Engineer: The target is an outer membrane beta-barrel protein from Prevotellaceae.

Target sequence: MKPVNGNSYNDVEASINLRPSFGIWYPSFTASIDKQWFDMETHDGKSLNKPMASFRFDNTLNTKLGMFTWMMSYITKGHEENQYLYKPMFCTNVSVYKAFLKNRLSFQLFIYDLFGTNNSHMIAHFGKMKEMVYDGLSTSKVSLTIRYKFNTTRSKYKGTGAGESQKNRM

Starting minibinder: GLTIDIKLVKDKNGNDVLIITFTDDDDDDDDDDDEAYRAFRRFQRKHFLPGFEQLQEENFEIFLNDDN

Folding the sequences together gives this model.
């Protein structure tokens, strides 16, 4: 007998955030937990009720050499909807921001998943007969953003709007 | 591969701001059009991306509004 419609899904979430400051150091800590009750039958007979906790630790150092940021995220094993994260996930991002020319020019370097650890380890359940396993996708990337401000207090039509000379990705 | 995004916007004082973003995403080996990839992207969007987007917005707002 295969599962039929009539599944119920209930979800409760709780979180806390702490943001003290220590001179040039602005840490932020967030912890949350999510618990679901999902009555879907699975191929292996396991419930979809394991809680999932997440922890985030963001740090900003506001120095004269620039604004340095690093963000660390950790997610425990657990169930979310029809998915099971069977290994914890961890991600580290870093950023450097510096402005020049009295805030008319800025550079921002951003590195997503610096250590290449943000890999998926998931099982998606589609009732009793079908499971899909996804393992191992790395998502590391690097971005450099340059911002330059024109001092154009005179109203000229050429200087209006974000769509004037936009170029798409290659 | 490398992506280049170019935008021209106005700050709150009416100045023009040129924004150029170079992004290098070195994940050429993935075939990412299946259900597992889409499930991972939903999970990532929910759990990791808001912090990244928030930092991008905060730095952009600092640049637009900070006159030192």
């Amino acid at each position: 007998m295969k599962p039929v419609n009539g599944n119920s899904y209930n979800d409760v979430e709780a979180s806390i955030n702490l943001r003290p400051s220590f001179g040039i150091w602005y840490p932020s800590f967030t912890a949350s937990i999510d618990k679901q009750w999902f009555d879907m039958e699975t191929h292996d007979g396991k419930s979809l009720n394991k809680p999932m906790a997440s922890f985030r630790f963001d740090n900003t150092l506001n120095t004269k050499l620039g604004m340095f940021t690093w963000m660390m995220s950790y997610i425990t094993k657990g169930h979310e909807e029809n998915q099971y994260l069977y290994k914890p996930m961890f991600c580290t991002n870093v950023s450097v921001y510096k402005a020049f020319l009295k805030n008319r020019l800025s550079f921002q370097l951003f590195i997503y998943d610096l250590f290449g650890t943000n890999n998926s380890h998931m099982i998606a359940h589609f009732g009793k007969m079908k499971e899909m396993v996804y393992d191992g996708l790395s998502t590391s990337k690097v971005s450099l953003t340059i911002r330059y401000k024109f001092n154009t207090t005179r109203s000229k039509y050429k200087g209006t709007g974000a769509g004037e000379s936009q170029k798409n990705r290659m | 591969g490398l992506t280049i995004d170019i935008k021209l916007v106005k700050d709150k004082n009416g100045n023009d701001v040129l924004i150029i973003t170079f992004t290098d995403d070195d994940d050429d080996d993935d075939d990412d059009d299946d259900e597992a990839y889409r499930a991972f992207r939903r999970f990532q969007r929910k759990h990791f991306l808001p912090g990244f987007e928030q930092l991008q917005e905060e730095n952009f707002e600092i640049f637009l509004n900070d006159d030192n």

Analyst: All structures and binding outcomes here are computed, not measured.

Engineer: What does F22L do, in the binder's second strand?

Analyst: The modelled interface is essentially unchanged, so the starting design remains the current lead. Both residues pair with target L144 through backbone hydrogen bonds, which need no aromatic ring.

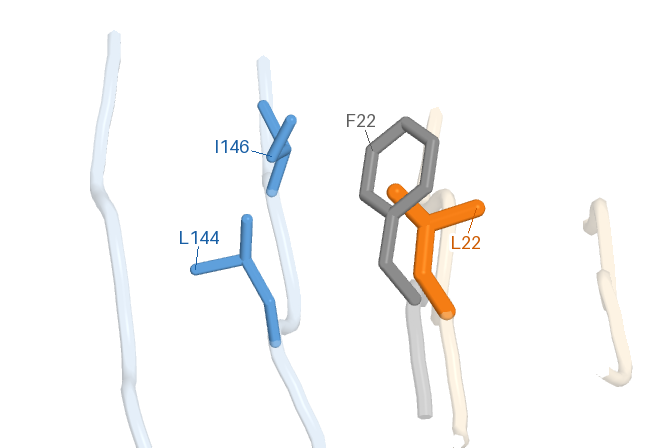
F22L beside target L144 and I146, with the old side chain gray, the new one orange and target residues blue. Each close-up shows one of several predicted models, with close polar atoms joined by dashes; the text follows the consensus of the predictions, so the two can differ.

Engineer: And D26N+D27E+L49M+D66G, across the loops and helix?

Analyst: This mutant is predicted to stabilize the complex and becomes the current lead. Where the aspartates only grazed the target, N26 hydrogen-bonds to the backbone of target S140 and E27 rests against T139. In the helix, M49 reaches target Y112, whereas leucine had no steady partner. G66 gives up most of the contact with target N103. The new contacts may outweigh that loss, but no single swap can take the credit.

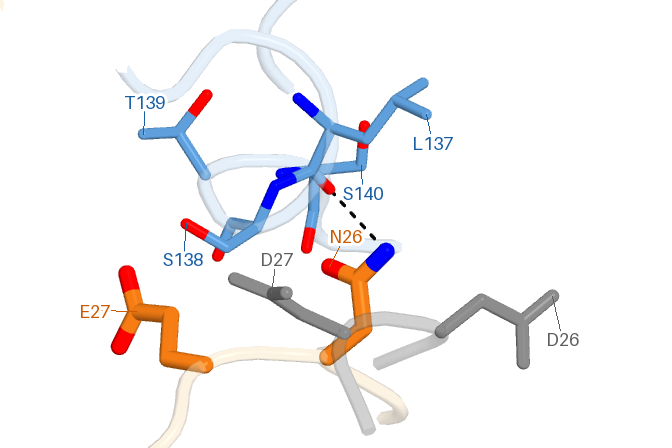
D26N and D27E with target L137, S138, T139 and S140.

Engineer: What about D25S, at the end of the second strand?

Analyst: The modelled interface improves, and the swap joins the current lead. Serine keeps the aspartate's contact with target K141 and adds a hydrogen bond to the S140 backbone, while binder N26 gains one to the backbone of target S138. A small polar residue probably fits more closely against this target loop.

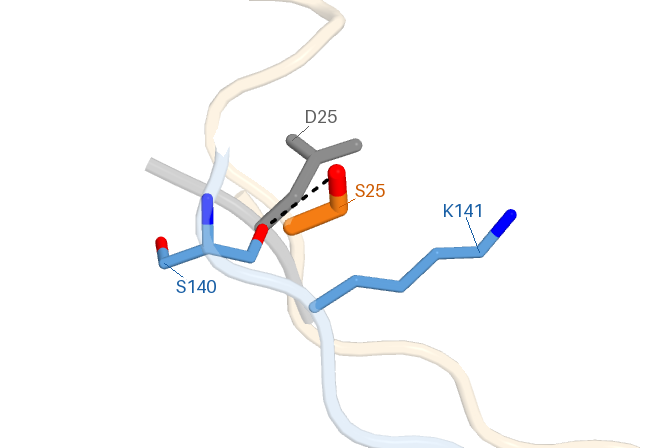
D25S with target S140 and K141.

Engineer: How does T21Q+F48Y+M49R+G66T fare?

Analyst: It is predicted to destabilize the complex. Q21 preserves the hydrogen bond to target T145, and T66 adds backbone bonds to N103 and K149. However, Y48 loses phenylalanine's contacts with target I75, M89 and N118, and R49 leaves Y112. The thinner helix packing may be responsible, though the swaps are not separated.

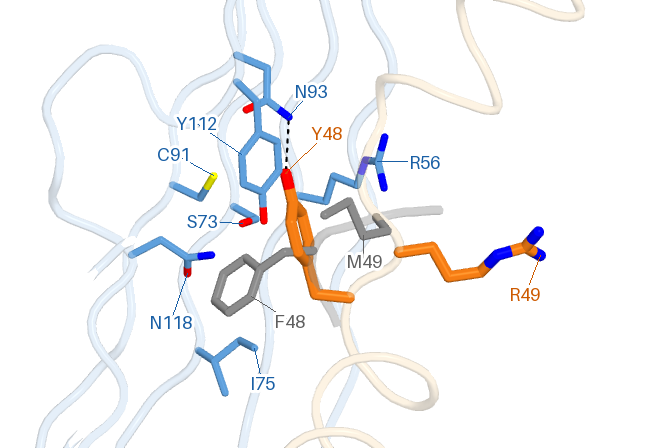
F48Y and M49R with target S73, I75, Y112 and N118.

Engineer: And A36L, in the helix?

Analyst: No clear change is predicted, so alanine stays. Leucine keeps the contact with target Y134 and extends to M132, but binder E35 and A39 lose their contacts with that same pair. The extra bulk seems only to redistribute the packing.

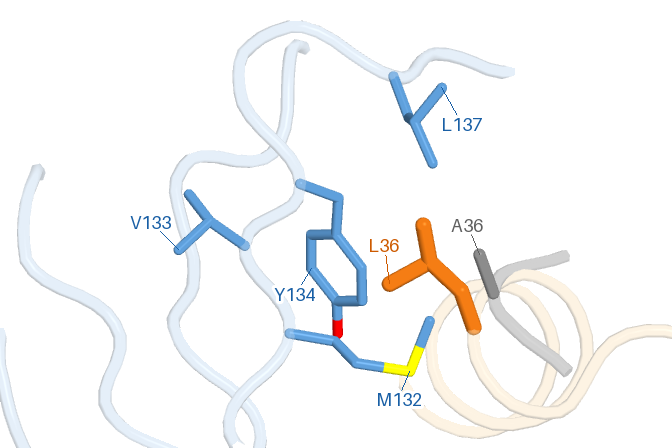
A36L with target M132 and Y134.

Engineer: What comes of D16E+N26M+E27Q+G66A?

Analyst: The modelled interface deteriorates. E16 still pairs with target F150 but leaves T152, and A66 settles against N103. M26 keeps the main-chain pairing with target S140 but lacks asparagine's additional bonds to the S138 and S140 backbone. Q27, being neutral, loses the salt bridge to target K141. Weaker polar anchoring of the binder's loop is a plausible cause.

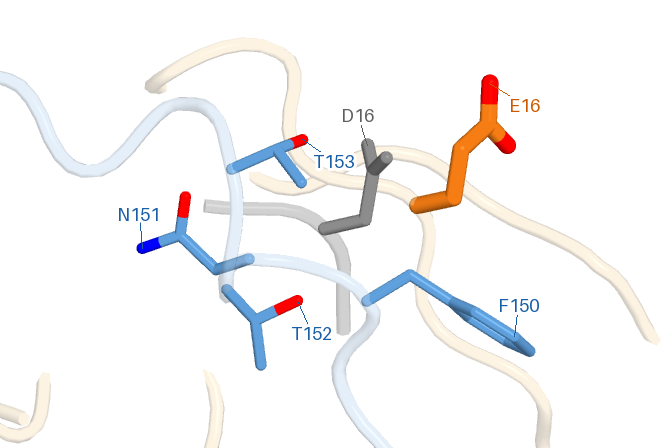
D16E with target F150 and T152.

Engineer: What about N26Q+R41L+F43A+Q56L?

Analyst: These swaps are predicted to destabilize the complex. Alanine cannot fill the space F43 occupied against target M52, I75, M89 and M122. L41 loses a hydrogen bond to target T139, Q26 retains only main-chain pairing with S140, and position 56 stays marginal. Stripping a ring from a hydrophobic patch looks costly, but the polar losses could matter too.

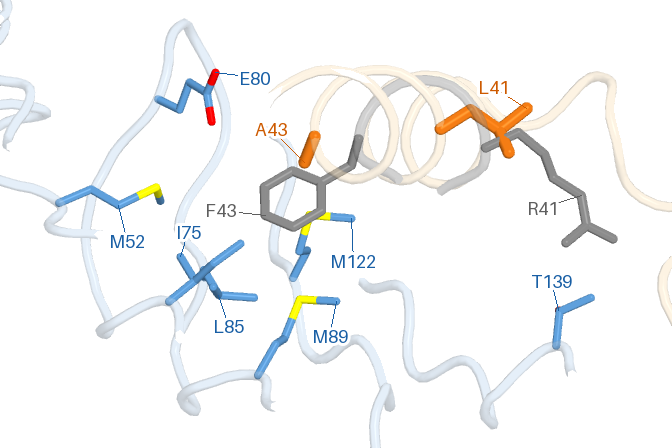
F43A and R41L with target M52, I75, M89, M122 and T139.

Engineer: And N15E, early in the second strand?

Analyst: The modelled interface holds level, and the swap is not kept. Asparagine only brushed target F150, while glutamate forms a salt bridge with R104. The contacts don't explain why this brings no gain.

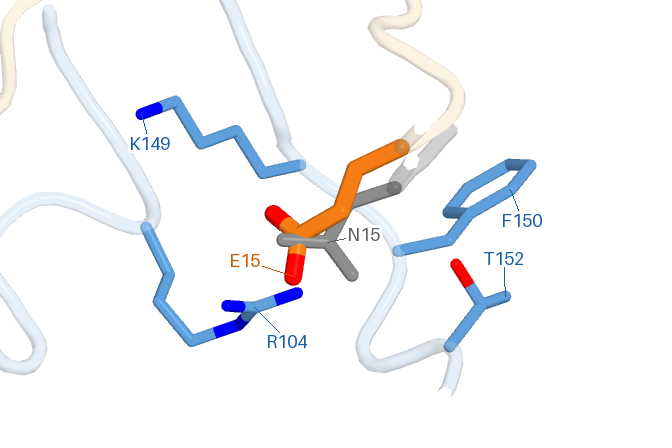
N15E with target R104 and F150.

Engineer: What does F52M do, in the helix?

Analyst: It is predicted to leave stability about the same, so phenylalanine stays. Methionine lies against target F110 and K141 just as the ring did, suggesting that a flexible hydrophobic chain serves equally well.

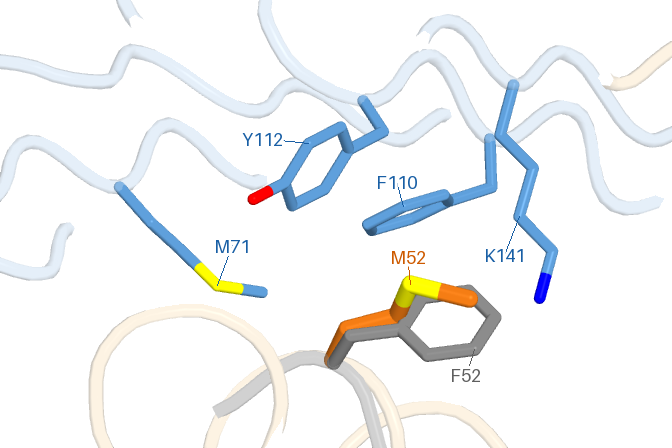
F52M with target F110 and K141.

Engineer: How about L18W, in the second strand?

Analyst: The modelled interface neither improves nor deteriorates appreciably. Like leucine, tryptophan pairs with the backbone of target Y148 and touches F150. The larger ring finds no new partner and is not adopted.

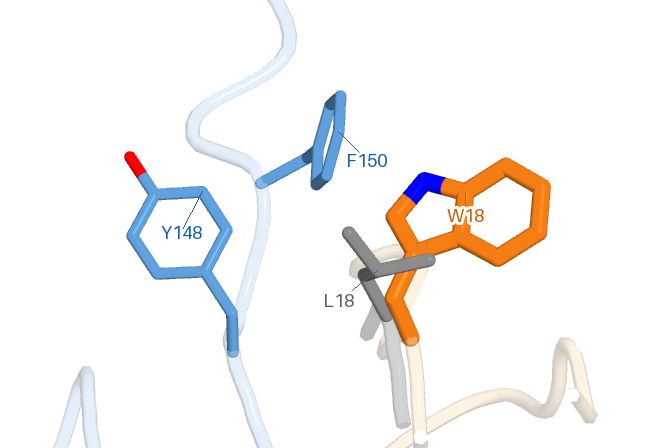
L18W with target Y148 and F150.

Engineer: And L8V, in the first strand?

Analyst: Predicted stability hardly moves, so leucine remains. Valine sits more firmly against target F150, but binder D11 loses its packing against K149. These look like offsetting adjustments at the edge of the interface.

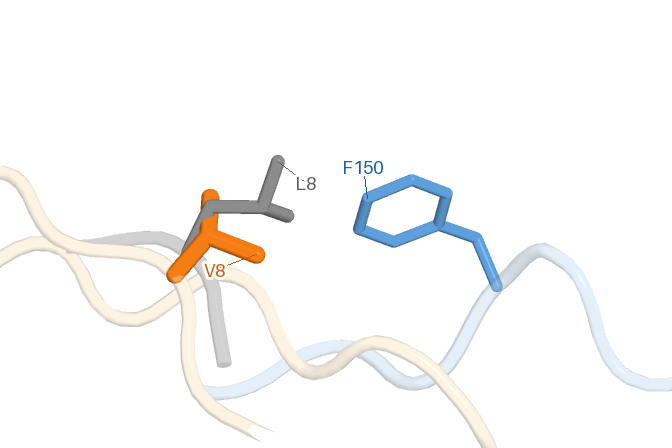
L8V with target F150.

Engineer: What happens with I20L+E27Q+F40S+H47Q?

Analyst: The modelled interface deteriorates. L20 keeps the backbone pairing with target I146. S40 hydrogen-bonds to target S120 but gives up the ring's packing against M122, L137 and S138. Q27 loses the salt bridge to target K141, and Q47 the hydrogen bond to E80. A small hydroxyl probably substitutes poorly for a broad nonpolar surface, although the other losses may share the blame.

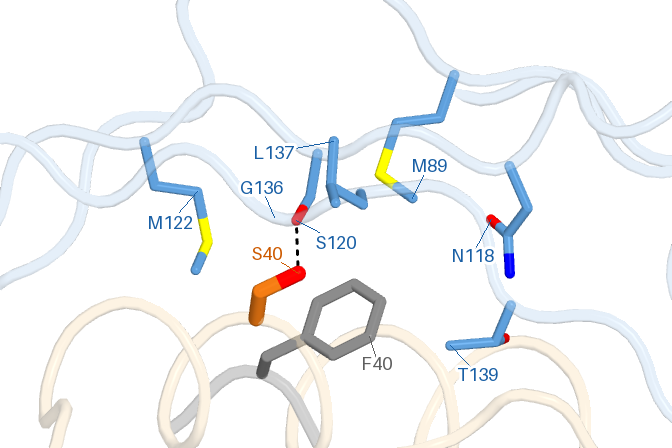
F40S with target S120, M122 and L137.

Engineer: And M49E alone?

Analyst: Its predicted effect is negligible, and methionine stays. Glutamate also lies against target Y112, presumably through its methylene groups, so that contact does not require methionine.

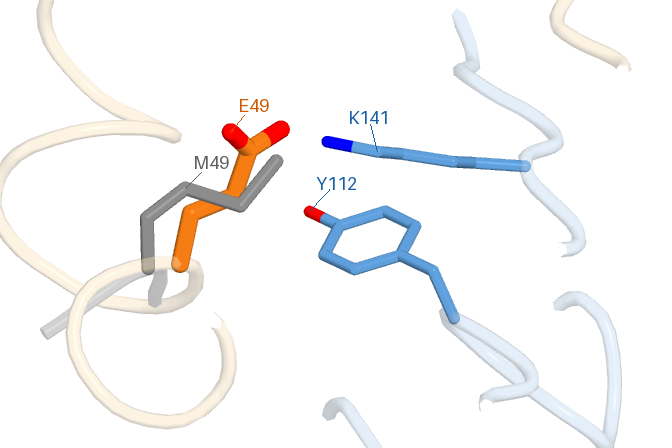
M49E with target Y112 and K141.

Engineer: What about L18H?

Analyst: The modelled interface is much as before, and the current lead stands. Histidine maintains the pairing with target Y148 and the contact with F150. Leucine, tryptophan and histidine all fare alike, which suggests that the backbone matters most here.

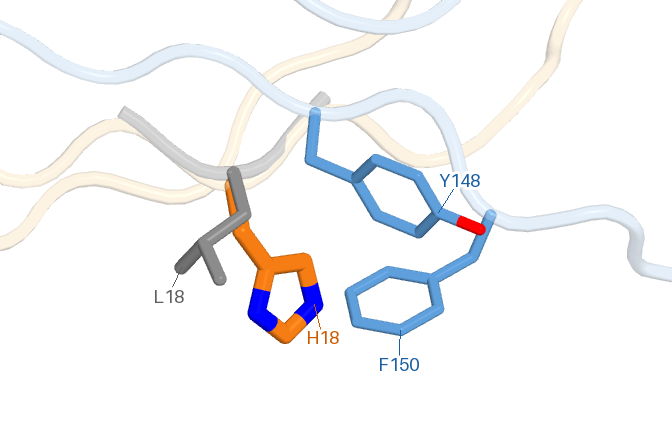
L18H with target Y148 and F150.

Engineer: How does F60D fare, late in the helix?

Analyst: It is predicted to stabilize the complex and enters the current lead. Phenylalanine made only glancing contact with target R147, whereas aspartate forms a salt bridge with it. A complementary charge apparently suits this spot better than an underused ring.

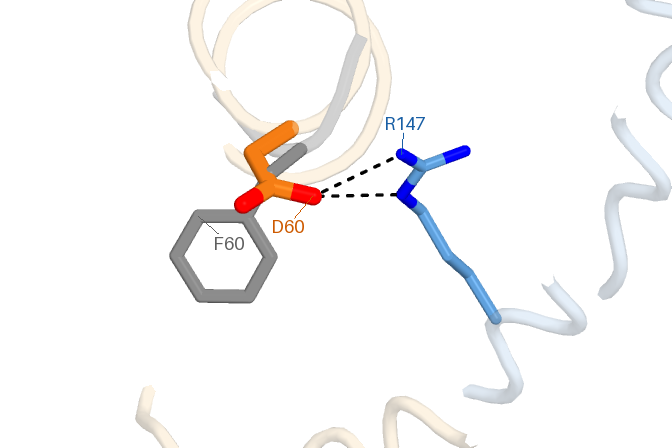
F60D with target R147.

Engineer: And H47Y+M49E+Q56D+D60F?

Analyst: The modelled interface deteriorates. The binder shifts position, with Y47 spreading onto target M52 and S54, and E49 leaving Y112 for a backbone bond to R56. D56 loses glutamine's hydrogen bonds to target Q108 and T145, while F60 trades the R147 salt bridge for contact with Y97 and A99. Undoing the favorable aspartate likely contributes, but the shift makes individual effects hard to assign.

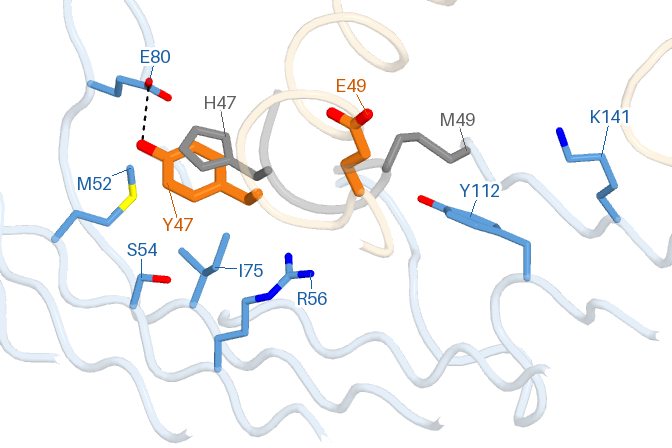
H47Y and M49E with target M52, S54, R56 and Y112.

Engineer: What does T23Y+N26Y+E58D+F63Q do?

Analyst: It is predicted to destabilize the complex severely. F63 nestled among target residues N103 to S106 and R147 to K149. Glutamine makes hydrogen bonds there but keeps only the packing against R147. Y23 loses the hydrogen bond to target S143, Y26 loses those to S140, and position 58 has no steady partner either way. Loosening the helix end and the strand together may explain the large drop.

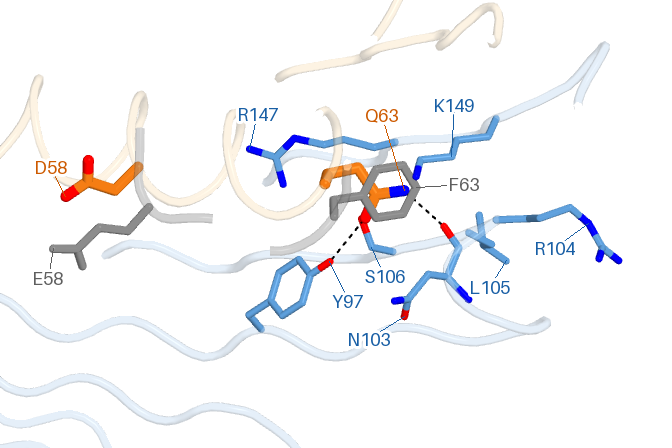
F63Q and E58D with target N103, S106, R147 and K149.

Engineer: Which design is best overall?

Analyst: The one carrying D25S+D26N+D27E+L49M+F60D+D66G. Its modelled interface is confident and greatly improved over the start.

Final sequence: GLTIDIKLVKDKNGNDVLIITFTDSNEDDDDDDDEAYRAFRRFQRKHFMPGFEQLQEENDEIFLNGDN

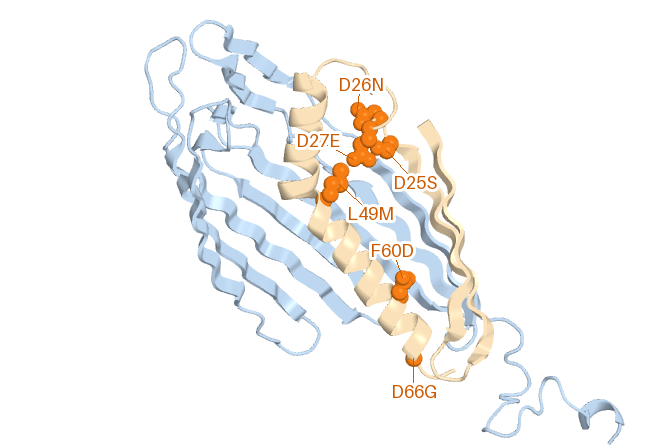
The final complex, with the target pale blue, the binder pale orange and side chains that differ from the start as orange spheres.

Engineer: What does this target want from a binder?

Analyst: The predictions favor a strand whose even positions from 16 to 24 pair with the target backbone from F150 to V142. Side chains at 18 and 22 have some latitude, while T21 and T23 hydrogen-bond to target T145 and S143. Alongside, the helix lays F40, F43, F48 and F63 against the barrel, with phenylalanine or methionine at 52, H47 bonding to target E80, and Q56 to Q108 and T145.

The clearest predicted gains come from serine at 25, by the target's S140 backbone, and aspartate at 60, facing target R147. Asparagine at 26 and glutamate at 27 also appear favorable, though only as part of a group.

The predictions argue against shrinking the anchoring phenylalanines or making them polar, and against removing the hydrogen bonds at 26, although that evidence comes from combined swaps. Extra bulk at 18 or 36, or a salt bridge from 15, brings no predicted benefit.